Biochemist: What is the starting design, and how does it sit? The target is a helix-turn-helix domain containing protein from Bacilli.

Target sequence: MSVAVLADRLEIALTDLNFEWSLVQMRQVVDYWYDGKSIYDMAELLNRKPDEIILLIVDFARGRVLPPRPYGLNANKRISIKRTHLKGKKDNLRRFVQDSPVYIPFIEKNFVWNDSEIKRFREMWEANESIICISKQLNRDIDEVLFLVMDQASRDFIQPRMNGLLGKDATKHDLIRQRLPF

Starting minibinder: SIYFEFDDDLDEETVERNARVFLRRLKHNEKRGKLDFSKYEIRIVKRPKSASSSDFERLLSFLFGDDALDD

Predicted complex (target, then binder):
């Protein structure tokens, strides 16, 4: 009896999401952010998936495009923020489309995962490990781990857990230090 | 092989657009030494749509935790 050795199978996270953003759409997201609109409301207004909007906002947070707002990504009370820099923020978005009519956040990140990495990820998620710990253990960028969380969640391969991305070993301050808006 | 798995209810135009974006990402990763394209064949695969809804509250529970949605 022989055991066949199979080559690693590579999968791509988040293939169902549209990562293309026009200047008009990005400016609308900035306006809605300043208005305090929920991600759900933005998704309906833009006819985009909530996942797509969250990822754009994560990208914008790393680029300092958006100021903080009350409750961050989890805002749902329509509490407006001061518009002092709004016009400048919207004007600066032109740089994202200078070479192309669309912007693609995270163009240089690696969305590819093999079966052994995904298996280890699911084990650590079930063990309530933070995405910071998972990132270190898998030697992957924390953004790439976020992509995998969202991918596996949308495909029902993992379940919600008590502290979300923080798990048992991280605090919200740790994610702020990683420049993540959660 | 590299598997581009898509929900089977997505139309062909959407699949093509998304695949094109991911191909650009793969080329970026190859240039940076993160992936050797020559070792892999790309396969586009349809999968059954997930029973999970695209419910925003469910997404929030993965990001912020189960109890973040309770008052």
């Amino acid at each position: 009896m022989s055991v066949a050795v199979l080559a690693d199978r590579l999968e791509i996270a988040l293939t169902d999401l549209n990562f293309e953003w026009s200047l008009v759409q990005m400016r609308q997201v900035v306006d809605y952010w300043y208005d305090g609109k929920s991600i759900y409301d933005m998704a309906e207004l833009l006819n985009r998936k909530p996942d797509e909007i969250i990822l754009l906002i994560v990208d914008f947070a790393r680029g300092r495009v958006l100021p903080p707002r009350p409750y961050g990504l989890n805002a749902n009370k329509r509490i407006s923020i001061k518009r002092t820099h709004l016009k400048g923020k919207k004007d600066n978005l032109r740089r994202f489309v200078q070479d192309s009519p669309v912007y693609i956040p995270f163009i240089e990140k690696n969305f590819v995962w093999n079966d052994s990495e995904i298996k280890r990820f699911r084990e650590m998620w079930e063990a309530n490990e933070s995405i910071i710990c998972i990132s270190k253990q898998l030697n992957r960028d924390i953004d790439e781990v976020l992509f995998l969380v969202m991918d596996q969640a949308s495909r029902d391969f993992i379940q919600p857990r008590m502290n979300g991305l923080l798990g048992k070993d991280a605090t919200k301050h740790d994610l702020i230090r990683q420049r993540l808006p959660f | 092989s590299i598997y581009f798995e898509f929900d089977d209810d997505l139309d062909e135009e959407t699949v093509e657009r998304n695949a094109r974006v991911f191909l650009r990402r793969l080329k970026h990763n190859e240039k940076r030494g993160k992936l050797d394209f020559s070792k892999y064949e790309i396969r586009i695969v349809k999968r059954p749509k997930s029973a999970s809804s695209s419910d925003f509250e469910r997404l929030l529970s993965f990001l912020f935790g189960d109890d973040a949605l309770d008052d």

Structural biologist: The structures and binding effects here all come from computer prediction, not from experiment. The binder's first strand runs along the target from Leu10 to Asp16, making backbone hydrogen bonds. Its first helix covers target Phe19 and the loop from Ile104 to Phe111. Its second helix lies on a largely hydrophobic surface that includes target Ile39, Ile54, Trp125 and Pro160.

Biochemist: What does mutating the binder with Phe62→Gly + Asp66→Tyr do?

Structural biologist: It gives a predicted loss. Phe62, in the second helix, rests against target Trp125, Ala153 and Ile158 through Pro160, while glycine makes no lasting contact. In the following loop, Tyr66 gives up a backbone bond to target Arg161, and the binder shifts position. Removing a hydrophobic anchor is a plausible cause, though the mutations come together. The starting design remains the running best.

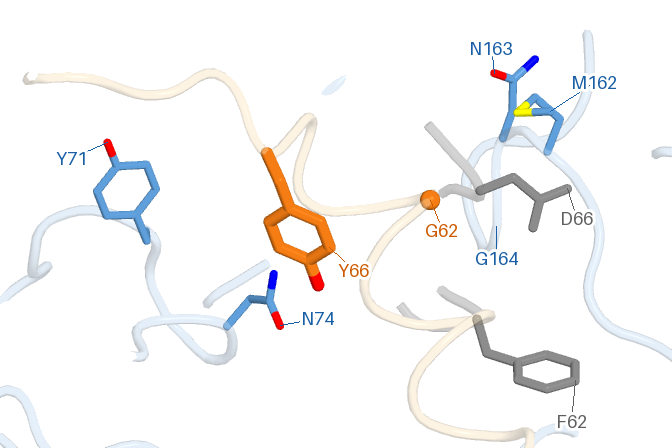
Phe62→Gly + Asp66→Tyr near target Tyr71, Asn74 and Met162, with the old binder laid onto the new pose, old side chains gray, new ones orange and target residues blue. The close-ups each come from a single predicted structure, whose polar contacts are dashed; the text follows the consensus of the predictions, so the two can differ.

Biochemist: And Tyr40→Glu + Leu60→Phe?

Structural biologist: This is a better predicted binder and becomes the running best. Leu60, in the second helix, only grazes target Asn74, whereas phenylalanine lies against it and reaches Ile39 and Ile54. The binder's loop residue 40 touches target Leu10 either way. I infer that the larger ring fills hydrophobic space that leucine leaves open.

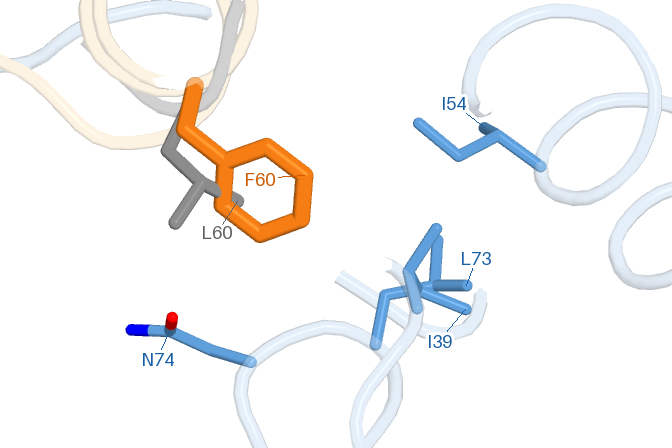
Leu60→Phe beside target Ile39, Ile54, Leu73 and Asn74.

Biochemist: With those carried forward, what about Asp7→Arg + Arg25→Phe + Arg47→Gln?

Structural biologist: The modelled interaction gets weaker. Arg25, in the first helix, hydrogen-bonds to the backbone of target Pro105 and Phe106; phenylalanine packs there but cannot donate such bonds. Gln47, in the second strand, loses the salt bridge to target Asp16. Arg7 trades a like-charge neighbor, target Asp16, for another, Lys49. Any of these could contribute.

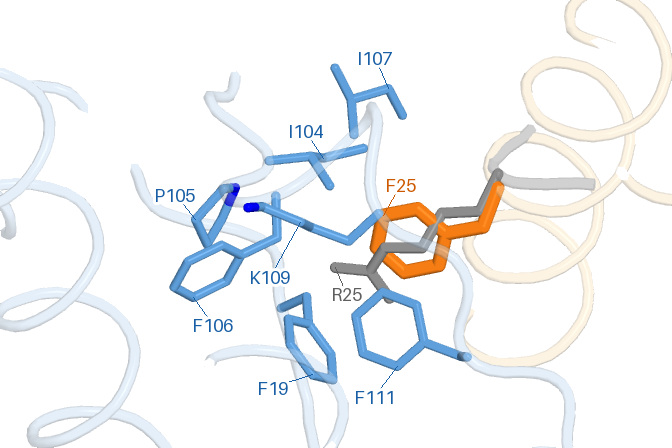
Arg25→Phe among target Phe19, Pro105, Phe106, Ile107 and Phe111.

Biochemist: How does Ser1→Phe + Arg17→Glu + Arg24→Trp fare?

Structural biologist: The predicted effect is negative. Residue 1 keeps its backbone bond to target Leu10. In the first helix, Trp24 makes fuller contact with target Ile104 and Ile107, but Glu17 replaces arginine's packing on target Asn18 and Glu20 with a negative charge near Glu20. Repulsion may outweigh the added packing.

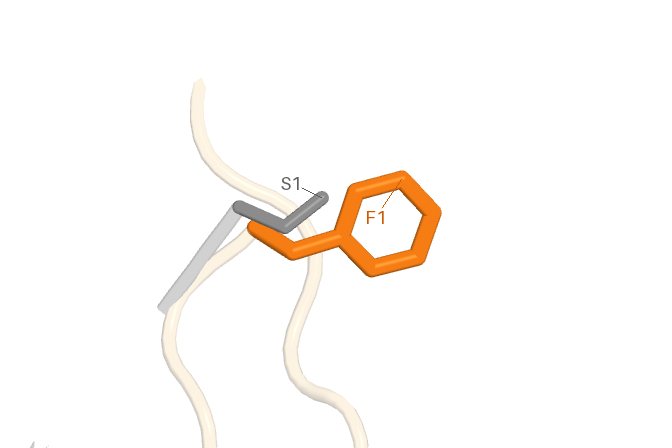
Ser1→Phe, with no target residue close enough to be drawn.

Biochemist: What happens with Ala51→Lys + Asp66→Ala?

Structural biologist: Predicted binding is essentially unchanged, so the running best stays. Loop residue 51 only brushes target Asp156 before and after. Ala66 loses the backbone bonds to target Arg161 and Met162, which suggests they contribute little.

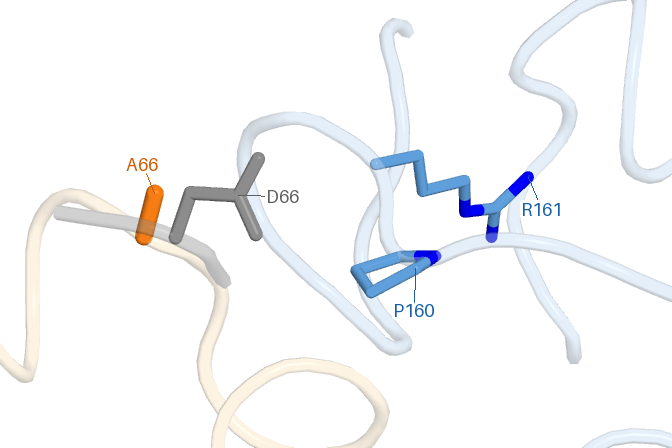
Asp66→Ala beside target Pro160 and Arg161.

Biochemist: And Asp66→Lys + Asp71→Ala?

Structural biologist: Neither a predicted gain nor a loss, and neither mutation is kept. Lys66 lies against target Pro160 and Arg161, retaining the backbone bond to Arg161. The binder's terminal residue 71 stays clear of the target. Position 66 appears to tolerate even charge reversal.

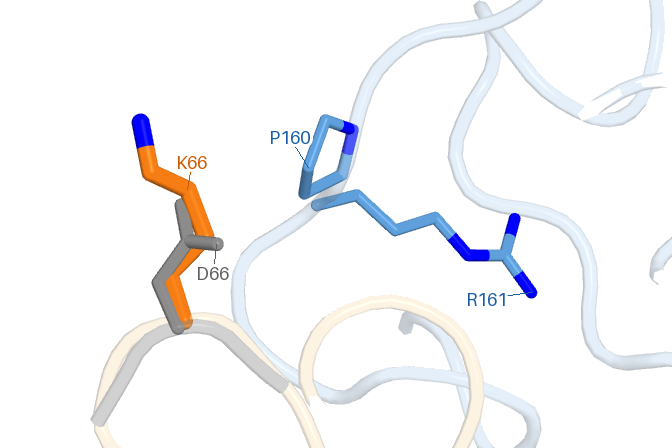
Asp66→Lys beside target Pro160 and Arg161.

Biochemist: What comes of Glu5→Asp + Phe60→Leu + Phe64→Met?

Structural biologist: They are predicted to diminish binding. Asp5, in the first strand, keeps the salt bridges to target Arg9 and Arg155. Met64, in the second helix, still meets target Leu73, Asn74 and Phe182. The clearest difference is that Leu60 lets go of target Ile39 and Ile54, making it the likeliest cause.

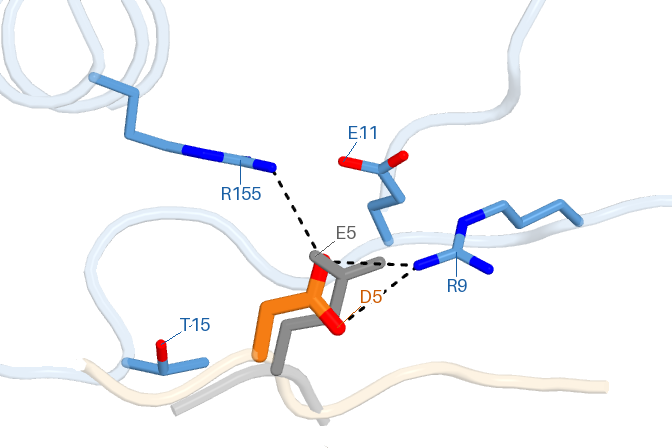
Glu5→Asp among target Arg9, Glu11, Thr15 and Arg155.

Biochemist: What about Tyr3→His + Phe22→Arg?

Structural biologist: That brings a large predicted loss. Phe22, in the first helix, sits among target Ile12, Leu14, Thr15, Phe19 and Phe111. Arginine finds backbone hydrogen bonds there but loses Phe111 and puts a charge in greasy surroundings. His3 loses the first strand's backbone bonds to target Leu10 and Ile12, and Ser1 detaches too. Both the strand pairing and the hydrophobic cluster seem to suffer, and their shares cannot be separated.

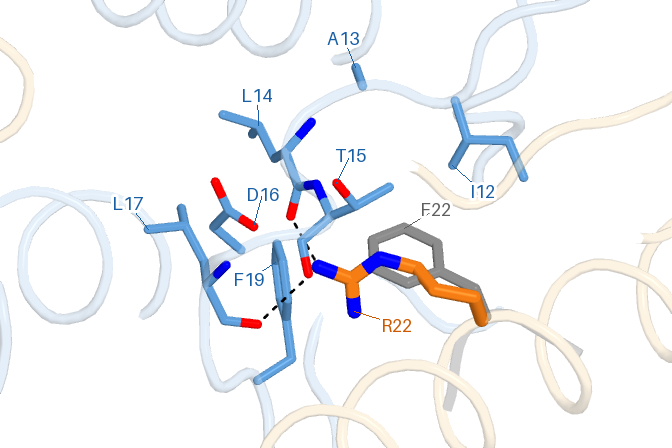
Phe22→Arg among target Ile12, Leu14, Thr15, Leu17 and Phe19.

Biochemist: How about Ile2→Leu + Asn18→Leu + Arg25→Tyr?

Structural biologist: This variant is a poorer predicted binder. Leu2 keeps the strand's packing and adds target Val112. But the binder's Asn18, in the first helix, hydrogen-bonds to the backbone of target Thr15, Asp16 and Leu17, which a leucine side chain cannot do. Tyr25 keeps the bond to target Pro105 but not to Phe106. Exposed backbone here probably needs polar partners.

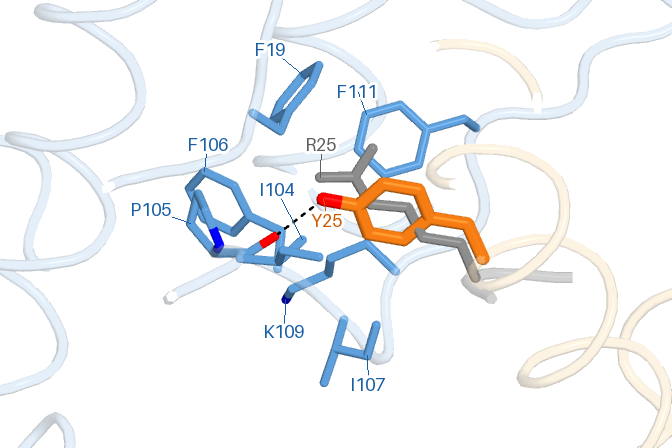
Arg25→Tyr among target Phe19, Pro105, Phe106, Ile107 and Phe111.

Biochemist: And Asp7→Ser + Phe62→Val?

Structural biologist: The modelled interaction gets stronger, making this the running best. Ser7, in the first strand, keeps the backbone bond to target Asp16 and replaces a like-charge approach with a hydrogen bond. Val62 touches less than phenylalanine but, unlike glycine, holds target Trp125, Ala153 and Pro160. Binder Arg58 also gains a bond to the backbone of target Ala153. Relieved repulsion, a better fit or both could be responsible.

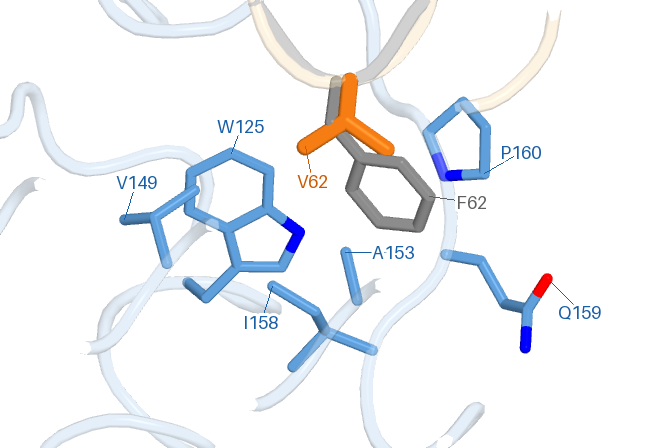
Phe62→Val among target Trp125, Ala153, Ile158 and Pro160.

Biochemist: On that background, what does Ala51→Lys + Arg58→His do?

Structural biologist: The predicted effect is neutral, and the running best stands. His58, in the second helix, loses arginine's salt bridge to target Asp156 and bonds to Ile158 and Gln159, but keeps the bond to Ala153 and rests on Pro160. Lys51 gains a backbone bond to target Asp156. Either the changes offset each other or the lost contacts matter little.

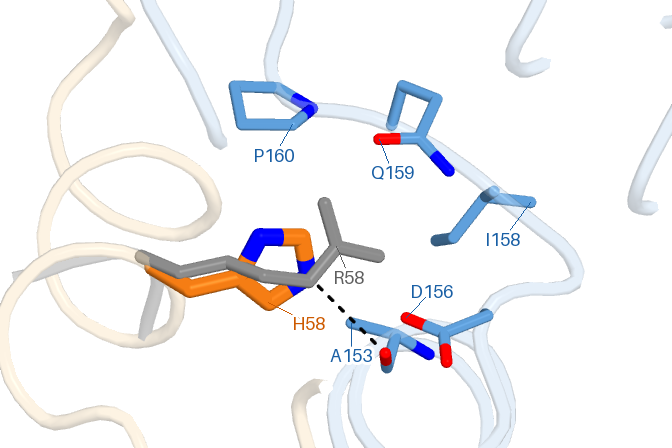
Arg58→His near target Ala153, Asp156, Ile158, Gln159 and Pro160.

Biochemist: What about Arg24→Tyr + Arg47→Glu?

Structural biologist: Predicted binding stays about level, so these are not carried forward. Tyr24 settles against target Ile104 and Ile107, which arginine hardly reaches. Glu47 leaves the interface, losing both the salt bridge to target Asp16 and the like-charge approach to Arg155. Arg47 may be a mixed asset, or the new packing may compensate.

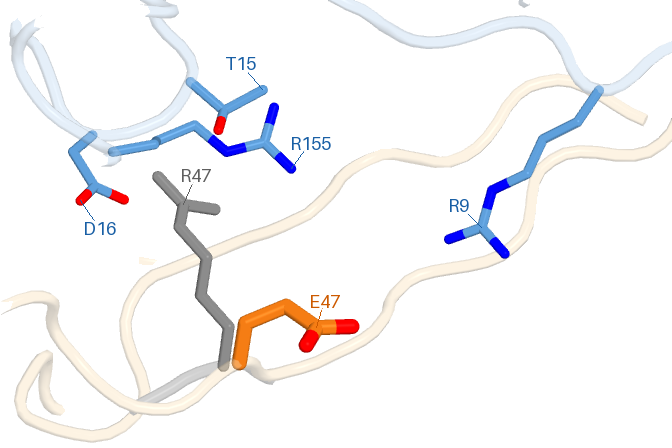
Arg47→Glu near target Arg9, Thr15, Asp16 and Arg155.

Biochemist: And Arg47→Tyr + Phe60→Leu?

Structural biologist: The result is a predicted loss. Tyr47 still engages target Asp16, now by a hydrogen bond, and lies against Arg155. Leu60 again falls short of target Ile39 and Ile54. Both variants that restore leucine do worse, which supports phenylalanine here without isolating its effect.

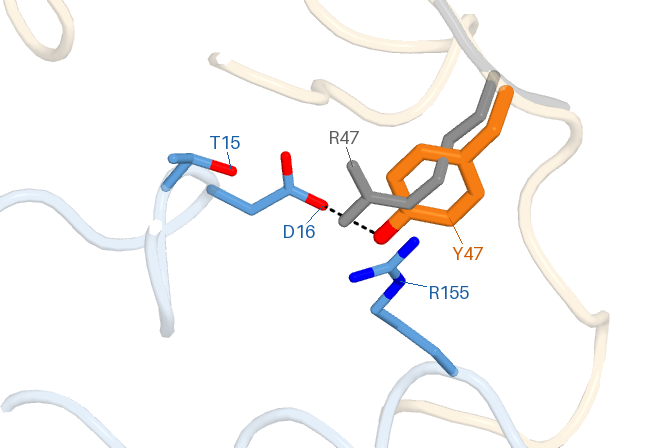
Arg47→Tyr near target Thr15, Asp16 and Arg155.

Biochemist: How does Arg17→Ser + Arg25→Trp + Ser52→Lys turn out?

Structural biologist: It is predicted to diminish binding. Ser17 no longer reaches target Asn18 and Glu20, and Lys52 loses the loop's serine hydrogen bond to target Asp156. Trp25 bonds to the backbone of target Ile107 and Lys109 instead of Pro105 and Phe106, and leaves Phe19. Every aromatic at 25 accompanies a predicted loss, though always with other mutations. Arginine's flexible stem and bond-donating tip may suit this loop better.

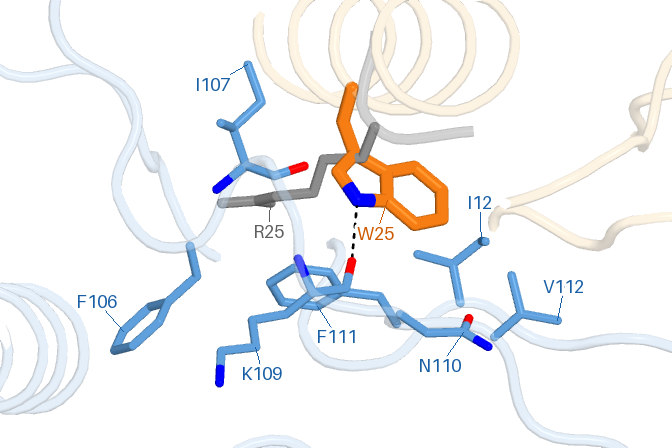
Arg25→Trp beside target Ile107, Lys109, Asn110, Phe111 and Val112.

Biochemist: What about Phe4→Met + Glu5→Ser + Phe56→Ile?

Structural biologist: These are predicted to boost binding, giving a new running best. In the first strand, Met4 keeps target Ile12 and adds Thr15. Ser5 retains the backbone bond to target Thr15, shedding both the salt bridges to Arg9 and Arg155 and the like-charge approach to Glu11. Ile56, in the second helix, keeps target Tyr40 and Pro50 but loses Ile39. With so much contact given up, the gain is not clearly explained, though a neutral residue may suit the mixed charges around position 5.

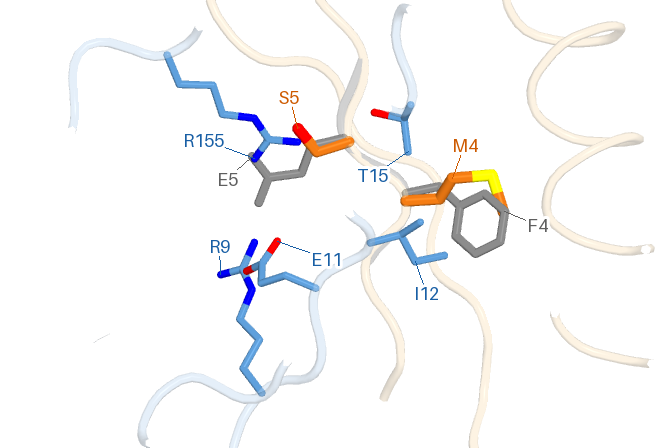
Glu5→Ser + Phe4→Met near target Arg9, Glu11, Ile12, Thr15 and Arg155.

Biochemist: Which design is best overall?

Structural biologist: That one, a far better predicted binder than the start, with a confidently modelled interface. It carries Phe4→Met + Glu5→Ser + Asp7→Ser + Tyr40→Glu + Phe56→Ile + Leu60→Phe + Phe62→Val.

Final sequence: SIYMSFSDDLDEETVERNARVFLRRLKHNEKRGKLDFSKEEIRIVKRPKSASSSDIERLFSVLFGDDALDD

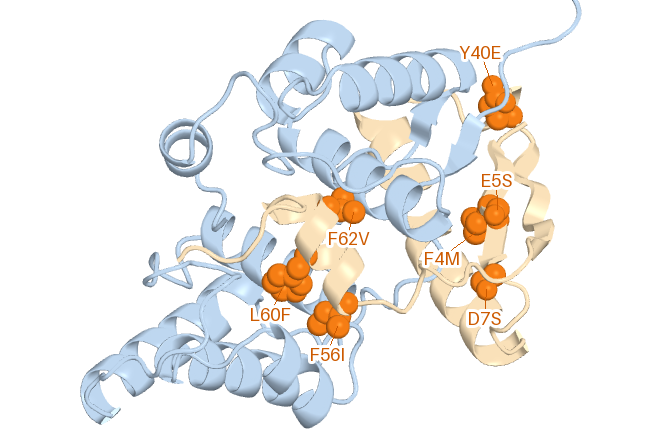
The whole final complex, with the target pale blue, the binder pale orange and side chains that differ from the start as orange spheres.

Biochemist: So what does this target want from a binder?

Structural biologist: All the evidence comes from combined mutations, but the predictions favor a first strand paired with the target's backbone, keeping Tyr3, with small neutral residues at 5 and 7 near target Glu11 and Asp16. In the first helix, they favor Phe22 in the hydrophobic cluster, Asn18 and Arg25 bonding to target backbone, and Arg17 beside target Glu20. In the second, they favor an aromatic at 60 reaching target Ile39 and Ile54, with compact hydrophobic residues serving at 56 and 62. Binder positions 51 and 66 look tolerant, and several salt bridges appear dispensable.

The predictions argue against a charge at 22, an acid at 17, leucine at 18 or 60, aromatics at 25, glycine at 62 and anything that loosens the strand pairing.